Mutating a nanobody against holo-[acyl-carrier-protein] synthase

The target is holo-[acyl-carrier-protein] synthase from Nevskiaceae: MIWGIGVDILRQERIQKVWDRHGEKFADKILGDAERAEFALNQKPVRYLAMAFAAKEAFSKALGTGFRDELGFRDAGVVREANGRPVLIYSPVLKALLSSKGISGGHVSLSDEGGMICAMVVLETAS

The starting nanobody, numbered sequentially like the target: EVQLVESGGGVVQPGGSLRLSCVASRIFIFFDYMAWYRQTPGNQRDWLATIGRSDDTMYADSVKGRFTVSRDNAKNTVYLQMNSLRPEDTALYYCRDAVFDYWGQGTLVTVSS

Modelled complex:
């Protein structure tokens, strides 16, 4: 059963402006460790960051509470499986919160065209 | 470097209203996730409200219906309108840039009879 849905649309150029101003500091603030490993090897750093940011925003909308208290953008992430499929990952603190709400899983999809990025997150409950 | 400055705190009677302001010194609001928190002595900071890039807002249950967060991008300012104030709303109020984790110094709100 669907627990929540979130969608985010953003222009890559907005992330380009943040990158031009803050560089790696922006990546350090929003990417968790697994994402940083992928980011380090990525040949399009601004595109990677834009997709990551859009996915985290979509996740926070699907959750309905946003990031709050000690939770931040590093606590929800997206990595790729060997076949390239995007999958959600969670920090231990966020995973505990999701369990307390009865959220059993989540899915993410990403697309971009012409500098526009779309991210969608669906959160599930077992019942 | 980003500097956040809160203002608008003060002393008010129960049932009263205040409007807090948070001015940001750098332009990144289009990518920012701005939030309001409060802290009482001896306690952790409590999240109150968040406003996102598309002006989507979220509220803690304790303030929902009484507090409203809003933004004026032309003035690089985020607001917290507080209505129907109660003695338990007495606290130091902070704004936060949740993307970069910058905090202001806080503005004191005292609700007393």
């Amino acid at each position: 059963m669907i627990w929540g849905i979130g969608v985010d649309i953003l222009r890559q150029e907005r992330i380009q402006k943040v990158w031009d101003r803050h560089g790696e500091k922006f990546a350090d603030k929003i990417l968790g460790d697994a994402e940083r490993a992928e980011f380090a090897l990525n040949q399009k750093p601004v595109r990677y960051l834009a997709m990551a940011f859009a996915a985290k925003e979509a996740f926070s909308k699907a959750l309905g509470t946003g990031f709050r208290d000690e939770l931040g953008f590093r606590d929800a992430g997206v990595v790729r499986e060997a076949n390239g499929r995007p999958v959600l990952i969670y920090s231990p603190v966020l995973k505990a919160l999701l369990s307390s709400k009865g959220i059993s899983g989540g899915h993410v999809s990403l697309s971009d065209e012409g500098g526009m990025i779309c991210a969608m997150v669906v959160l599930e409950t077992a019942s | 470097e980003v500097q956040l400055v809160e203002s608008g705190g003060g002393v008010v009677q129960p049932g009263g209203s205040l409007r807090l302001s948070c001015v940001a010194s750098r332009i990144f609001i289009f990518f920012d996730y701005m939030a309001w928190y409060r802290q009482t002595p001896g306690n952790q900071r409590d999240w109150l409200a968040t406003i996102g890039r598309s002006d989507d807002t979220m509220y803690a249950d304790s303030v929902k219906g009484r507090f409203t967060v809003s933004r004026d991008n032309a003035k690089n300012t985020v607001y917290l309108q507080m209505n129907s104030l109660r003695p338990e709303d007495t606290a130091l109020y902070y704004c936060r840039d949740a993307v970069f984790d910058y905090w202001g110094q806080g503005t004191l709100v005292t609700v007393s009879s």

Nothing here is measured in a lab; every structure and outcome is a computed prediction.

Is F100->R + D101->S something I'd regret ordering? In the binder's CDR3, F100 rests on the target's V18, H22 and F26 and makes a backbone hydrogen bond to K29, which binder D101 only grazes.

Probably; predicted binding is far worse, and the start remains the parent. The variant cannot be placed reliably. Arginine may be unwelcome on a hydrophobic patch bordered by lysines.

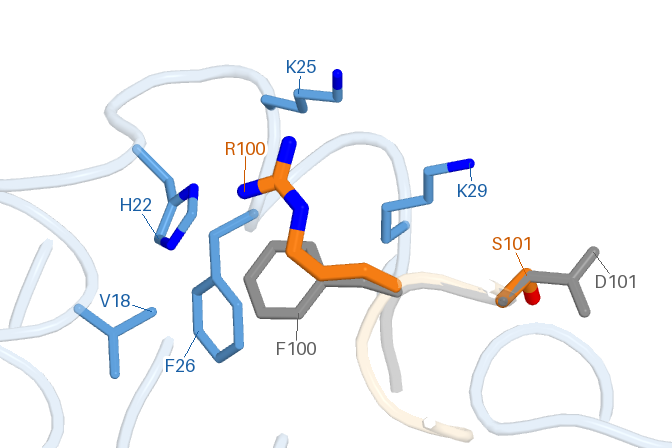
F100->R + D101->S overlaid on the parent's pose near target V18, H22, F26 and K29, with old side chains gray, new ones orange and target residues blue. These views use one predicted model apiece and draw its polar contacts as dashes; the text goes by what most predictions agree on, which may be fewer bonds.

Is Y33->N + F100->M a gain, a loss or neutral? Y33, in CDR1, lies against the target's E57, F67 and F73, while F100 covers target V18, H22 and F26.

Neutral, as predicted, so the parent stays. N33 hydrogen-bonds to target E57, and M100 lies along H22, K25, F26 and K29. A flexible hydrophobic chain can apparently stand in for phenylalanine here.

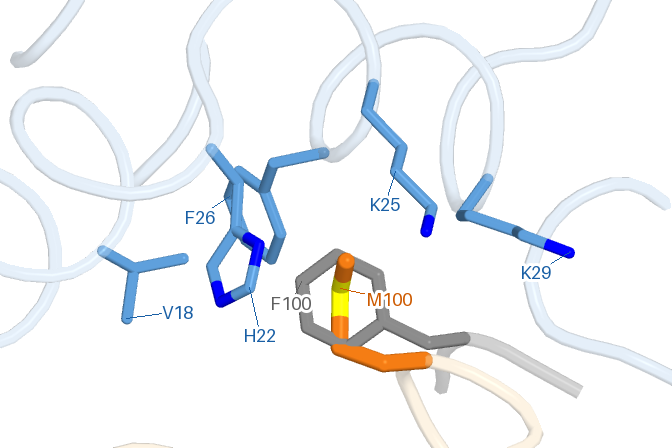
F100->M beside target V18, H22, K25, F26 and K29.

Would dropping F31->L + Y33->N mean missing a better binder? F31, in CDR1, has no lasting contact, while Y33 meets the target's E57, F67 and F73.

No, modelled binding is about the same. L31 finds no partner either, and N33 just brushes target E57. The tyrosine's packing seems dispensable.

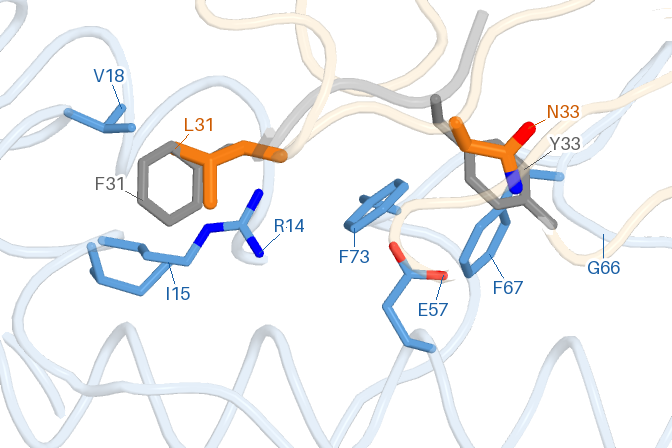
Y33->N + F31->L among target R14, V18, E57, F67 and F73.

Does M58->F + A98->L give the target a stronger partner? M58, in CDR2, sits on the target's T65 and G66, and A98, in CDR3, hardly reaches target F73.

Yes, a stronger one by prediction, and it becomes the parent. F58 spreads over target G64, T65 and G66, and L98 reaches F67. Binder Y37 and T50 gain hydrogen bonds to the same loop. A flat ring plausibly suits exposed glycine backbone, and leucine may fill a gap, but their shares cannot be separated.

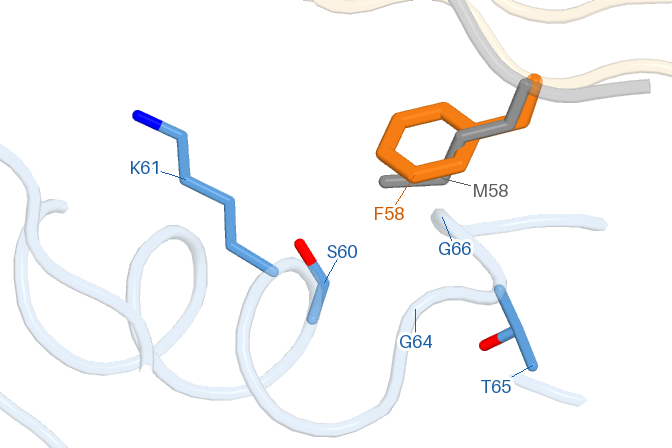
M58->F beside target K61, G64, T65 and G66.

True or false: I27->L + L98->I would boost affinity? I27, in CDR1, makes a backbone hydrogen bond to the target's R21, and L98 leans on target F67.

False; predicted affinity stays level. L27 keeps the bond, which needs no particular side chain. I98 loses target F67, suggesting that this contact is not essential.

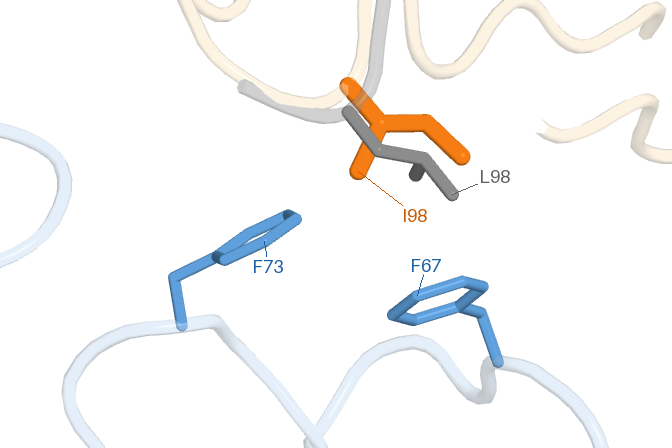
L98->I near target F67 and F73.

Would I29->F + F100->Q make binding worse or better? I29, in CDR1, skims the target's R21, and F100 nestles against target V18, H22, K25 and F26.

Worse, the prediction says. F29 has no stable contact, and Q100 offers only a backbone hydrogen bond to target K29. A polar amide probably covers this hydrophobic patch poorly.

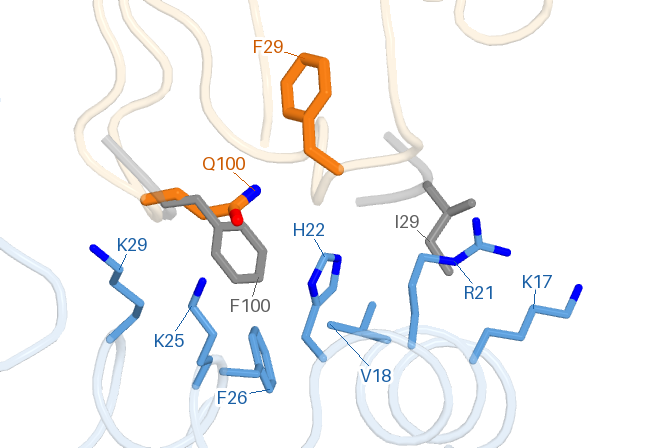
F100->Q + I29->F near target V18, R21, H22, F26 and K29.

Would I regret ordering F31->I + Y33->D? F31 still lacks a partner, and Y33 presses against the target's E57, F67 and F73.

No, predicted binding improves greatly, and this is the new parent. I31 makes a backbone hydrogen bond to target R14, and D33 touches F67 and F73 despite lying near the like-charged E57. Binder R26 and I27 gain backbone bonds to target R21 and H22. Smaller side chains may let CDR1 settle better, but the similar F31->L + Y33->N was neutral on an earlier parent, so size is not the whole explanation.

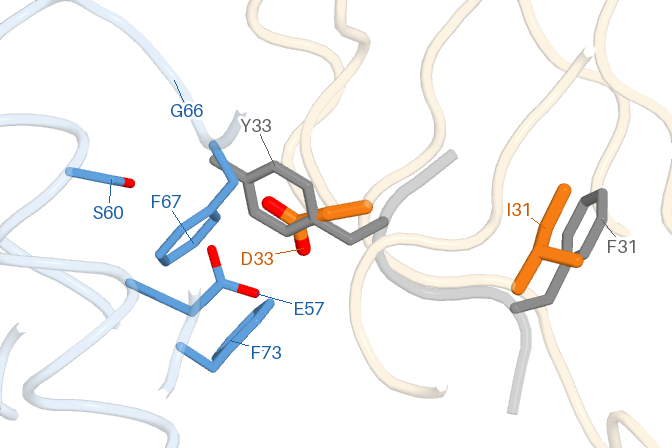
Y33->D + F31->I near target E57, S60, F67 and F73.

How would you label F100->L + D101->R: gain, loss or neutral? F100 spans the target's V18, H22, K25, F26 and K29, while D101 has no regular partner.

A predicted loss. L100 keeps only target H22 and F26. R101 hydrogen-bonds to the target's K29 backbone but approaches its positive R74. Reduced coverage and charge repulsion could both contribute.

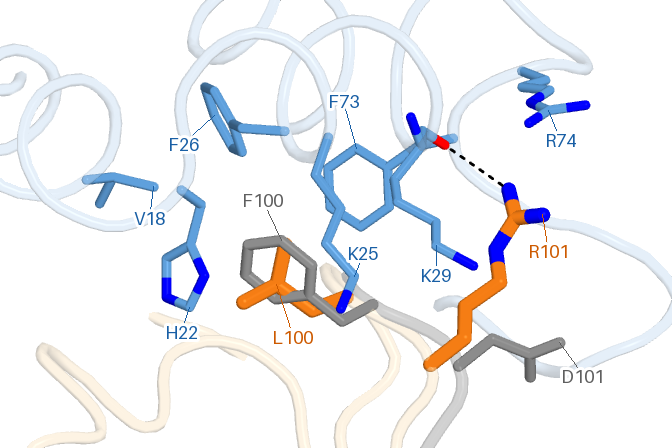
F100->L + D101->R near target H22, F26, K29 and R74.

If I drop I27->Y + D33->Y, do I miss a better binder? I27 touches the target's H22 and bonds through the backbone to R21 and H22. D33 contacts target F67 and F73, near E57.

No, drop it; modelled binding falls steeply. Y27 loses its hold, as does neighboring R26, while Y33 regains the starting contacts with target E57, F67 and F73. Either added ring could be unsettling CDR1.

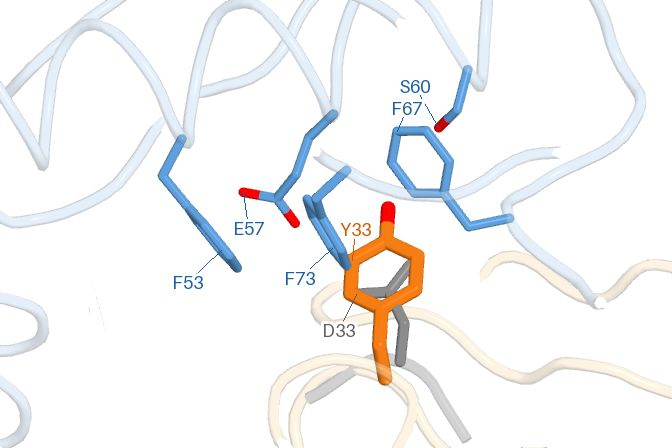
D33->Y beside target F53, E57, F67 and F73.

Could you check whether D33->F + F100->Y makes a stronger partner? D33 sits by the target's E57, F67 and F73, and F100 fills the patch around target F26.

No, a much weaker one is predicted. F33 meets target S60 and F73, and Y100 retains only F26. The ring at 33 may be too bulky, and the hydroxyl at 100 may be hard to bury.

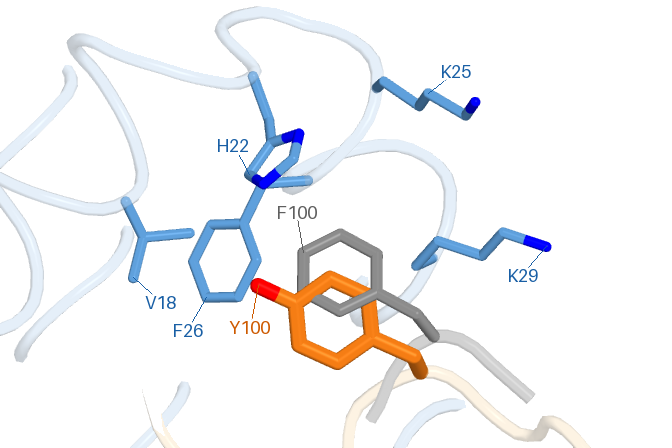
F100->Y beside target V18, H22, K25, F26 and K29.

True or false: I29->P + S54->Y would raise affinity? I29 rests on the target's K17 and R21, and S54, in CDR2, hydrogen-bonds to target K61.

False; computed affinity goes down. P29 shifts to target K17 and V18, and Y54 trades K61 for the backbone of I9. Binder I27 loses its bond to target H22, so proline may be distorting CDR1, though the lost lysine bond could also matter.

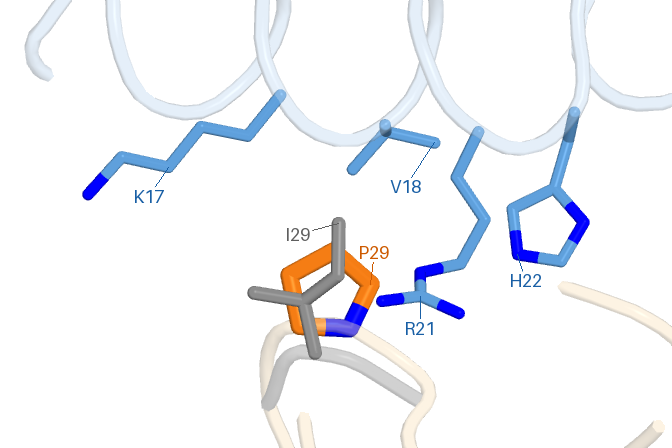
I29->P beside target K17, V18, R21 and H22.

Hypothetically, would R26->K + T50->V help or hurt? R26, in CDR1, makes a backbone hydrogen bond to the target's R21, and T50, in CDR2, bonds to the backbone of target F67.

It is predicted to hurt badly, with no dependable pose. Valine resembles threonine but lacks its hydroxyl, so a lost hydrogen bond is a plausible, unconfirmed cause.

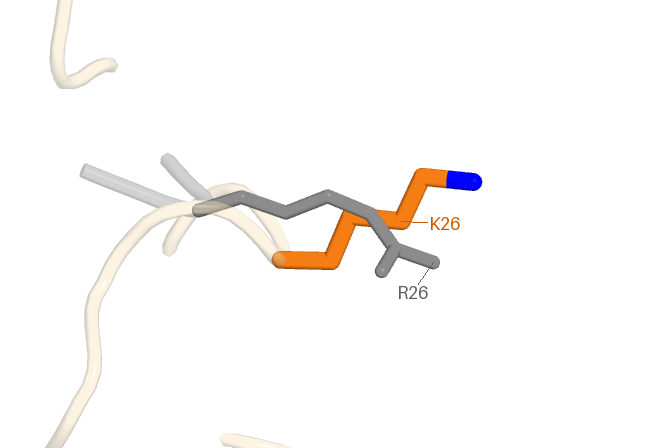
R26->K, with no target residue near enough to draw.

Is S54->F + F100->Y an order I'd regret? S54 bonds to the target's K61, and F100 covers target V18, H22, K25, F26 and K29.

Probably; expected binding is far worse. F54 only grazes target D8, I9 and K61, and Y100 holds just F26 and K29. Both variants with Y100 fare badly, as do, to differing degrees, both with a ring at 54, so either could be responsible.

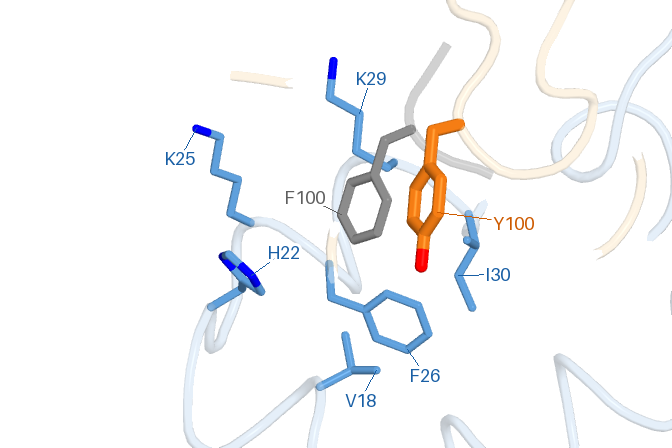
F100->Y near target V18, H22, F26, K29 and I30.

Gain, loss or neutral for T50->D + R96->K? T50 bonds to the target's F67 backbone, and R96, in CDR3, forms a salt bridge with target D69.

A large predicted loss. D50 keeps the bond, but K96 loses the salt bridge, and CDR1 sheds contacts with target R21 and H22. Lysine may lack arginine's reach, and burying a charge at 50 could also be costly.

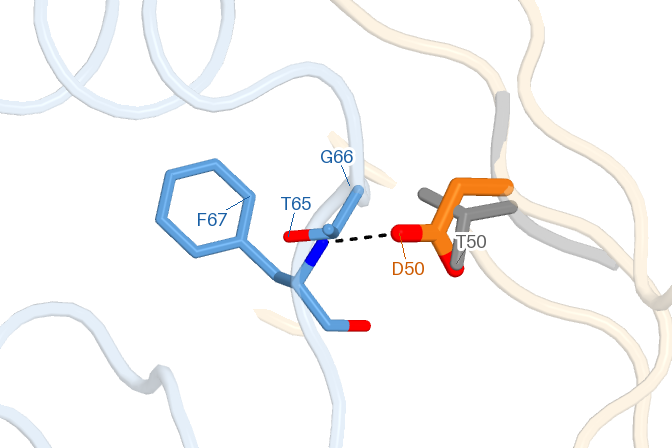
T50->D beside target T65, G66 and F67.

I'm tempted to drop F30->D + R53->H; would I miss a better binder? F30, in CDR1, lies on the target's R14 and K17. R53, in CDR2, forms salt bridges with target D8 and E57, bonds to the I9 backbone and touches L10, but crowds the positive R14.

Yes, keep it; predicted binding improves, making it the parent. D30 makes a backbone hydrogen bond to target R14. H53 hydrogen-bonds to target D8 and R14 and contacts L10 and E57, while binder I31 now rests on target R14, V18 and F26. Less positive charge beside R14 may outweigh the lost salt bridges, though neither mutation is tried alone.

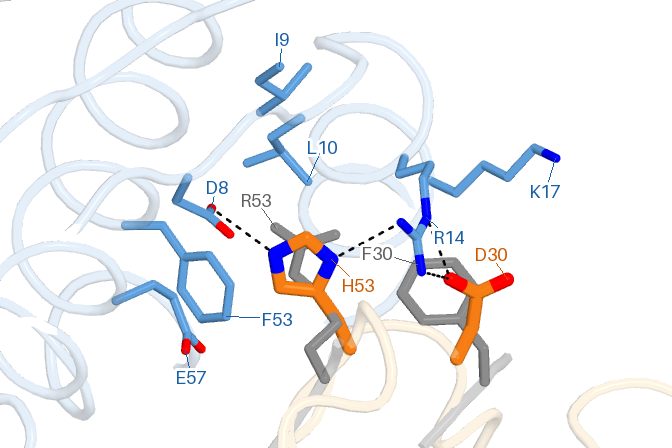
R53->H + F30->D among target D8, L10, R14, K17 and E57.

Does D33->N + L98->M offer the target a stronger partner? D33 touches the target's F73 near E57, and L98 rests on target F67.

No, a weaker one is predicted. N33 replaces the like-charge pairing with a hydrogen bond to target E57 and adds F67, while M98 contacts F67 and R68. These favorable-looking contacts do not explain the decline.

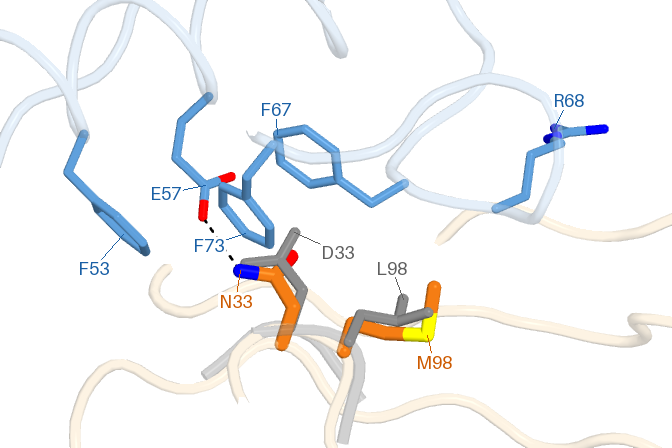
D33->N + L98->M near target E57, F67, R68 and F73.

True or false: I31->L + D56->A would increase affinity? I31 sits among the target's R14, V18, F26 and F53, and D56, in CDR2, forms a salt bridge with target K61.

False; modelled affinity holds level. L31 keeps those contacts and adds target I15, while A56 scarcely meets K61. The salt bridge may be worth little, or extra packing may offset its loss.

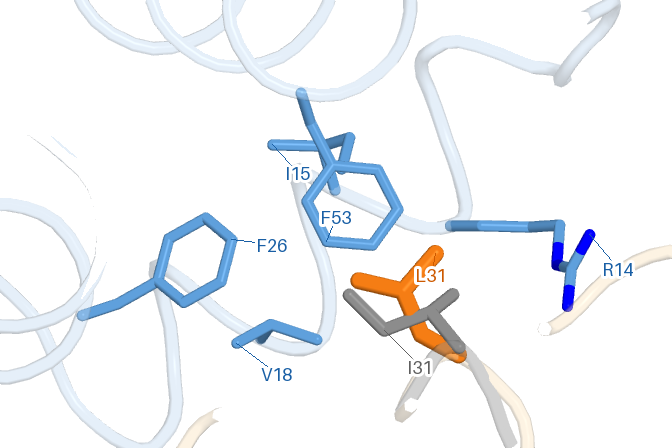
I31->L among target R14, I15, V18, F26 and F53.

Would D33->Y + F100->M make this binder worse or better? D33 lies by the target's E57 and F73, and F100 covers the patch around target F26.

Much worse, by prediction. M100 keeps most of that patch. Y33 meets target E57, F67 and F73 and bonds to S60, but binder D30 loses its bond to target R14. Since M100 was tolerated earlier and every return to a ring at 33 fares badly, Y33 is the likelier cause.

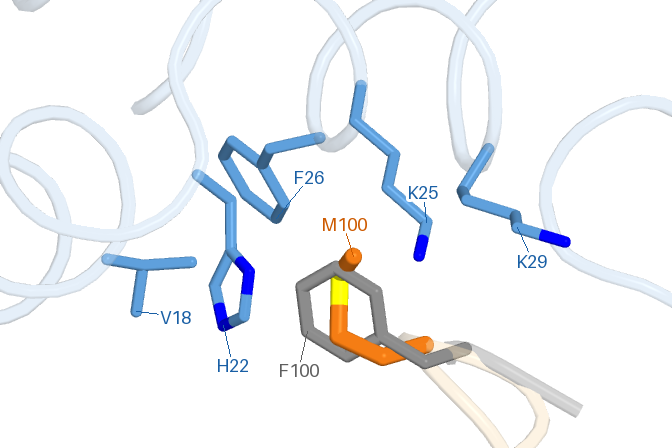
F100->M beside target V18, H22, K25, F26 and K29.

Would I regret ordering I27->P + F28->W? In CDR1, I27 leans on the target's H22 and F28 on target R21.

Probably; predicted binding gets worse. P27 only brushes target R21, and W28 has no lasting contact. A rigid proline or a larger ring may pull this stretch off the target's helix.

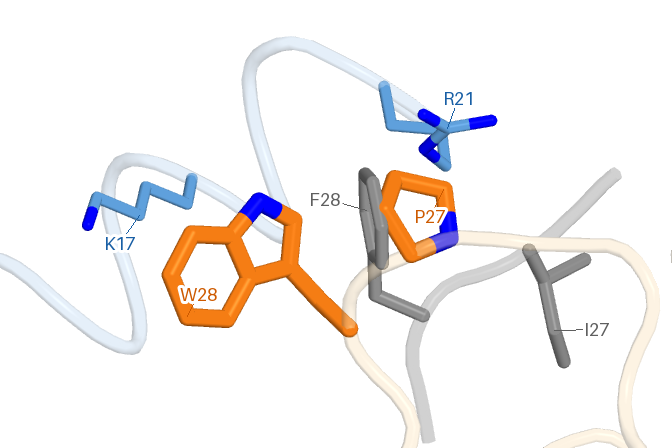
I27->P + F28->W near target K17 and R21, with the parent overlaid on the new pose.

The best design carries F30->D + F31->I + Y33->D + R53->H + M58->F + A98->L, with a confidently modelled interface and far better predicted binding than the start: EVQLVESGGGVVQPGGSLRLSCVASRIFIDIDDMAWYRQTPGNQRDWLATIGHSDDTFYADSVKGRFTVSRDNAKNTVYLQMNSLRPEDTALYYCRDLVFDYWGQGTLVTVSS

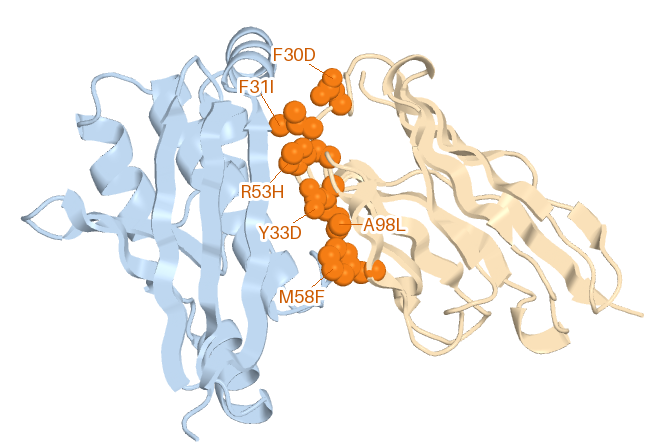
The final complex, with the target pale blue, the binder pale orange and side chains that differ from the start as orange spheres.

The predictions favor hydrophobic cover for the target's patch around V18, F26 and F53: isoleucine or leucine at binder position 31, the unchanged V99, and phenylalanine at 100, where methionine seems tolerable. Along the target's loop from G64 to D69, they favor binder F58 together with leucine or isoleucine at 98, while keeping T50 and R96 as polar partners beside the framework's Y37 and W47. Near target R14 and E57, they favor the compact, polar D30, D33 and H53, with S54 bonding to target K61.

They disfavor rings at binder positions 33 and 54, arginine, glutamine or tyrosine at 100, and proline or larger side chains at 27 to 29. Because mutations come in pairs, each single-position preference is an inference, and extra contacts alone do not ensure better predicted binding.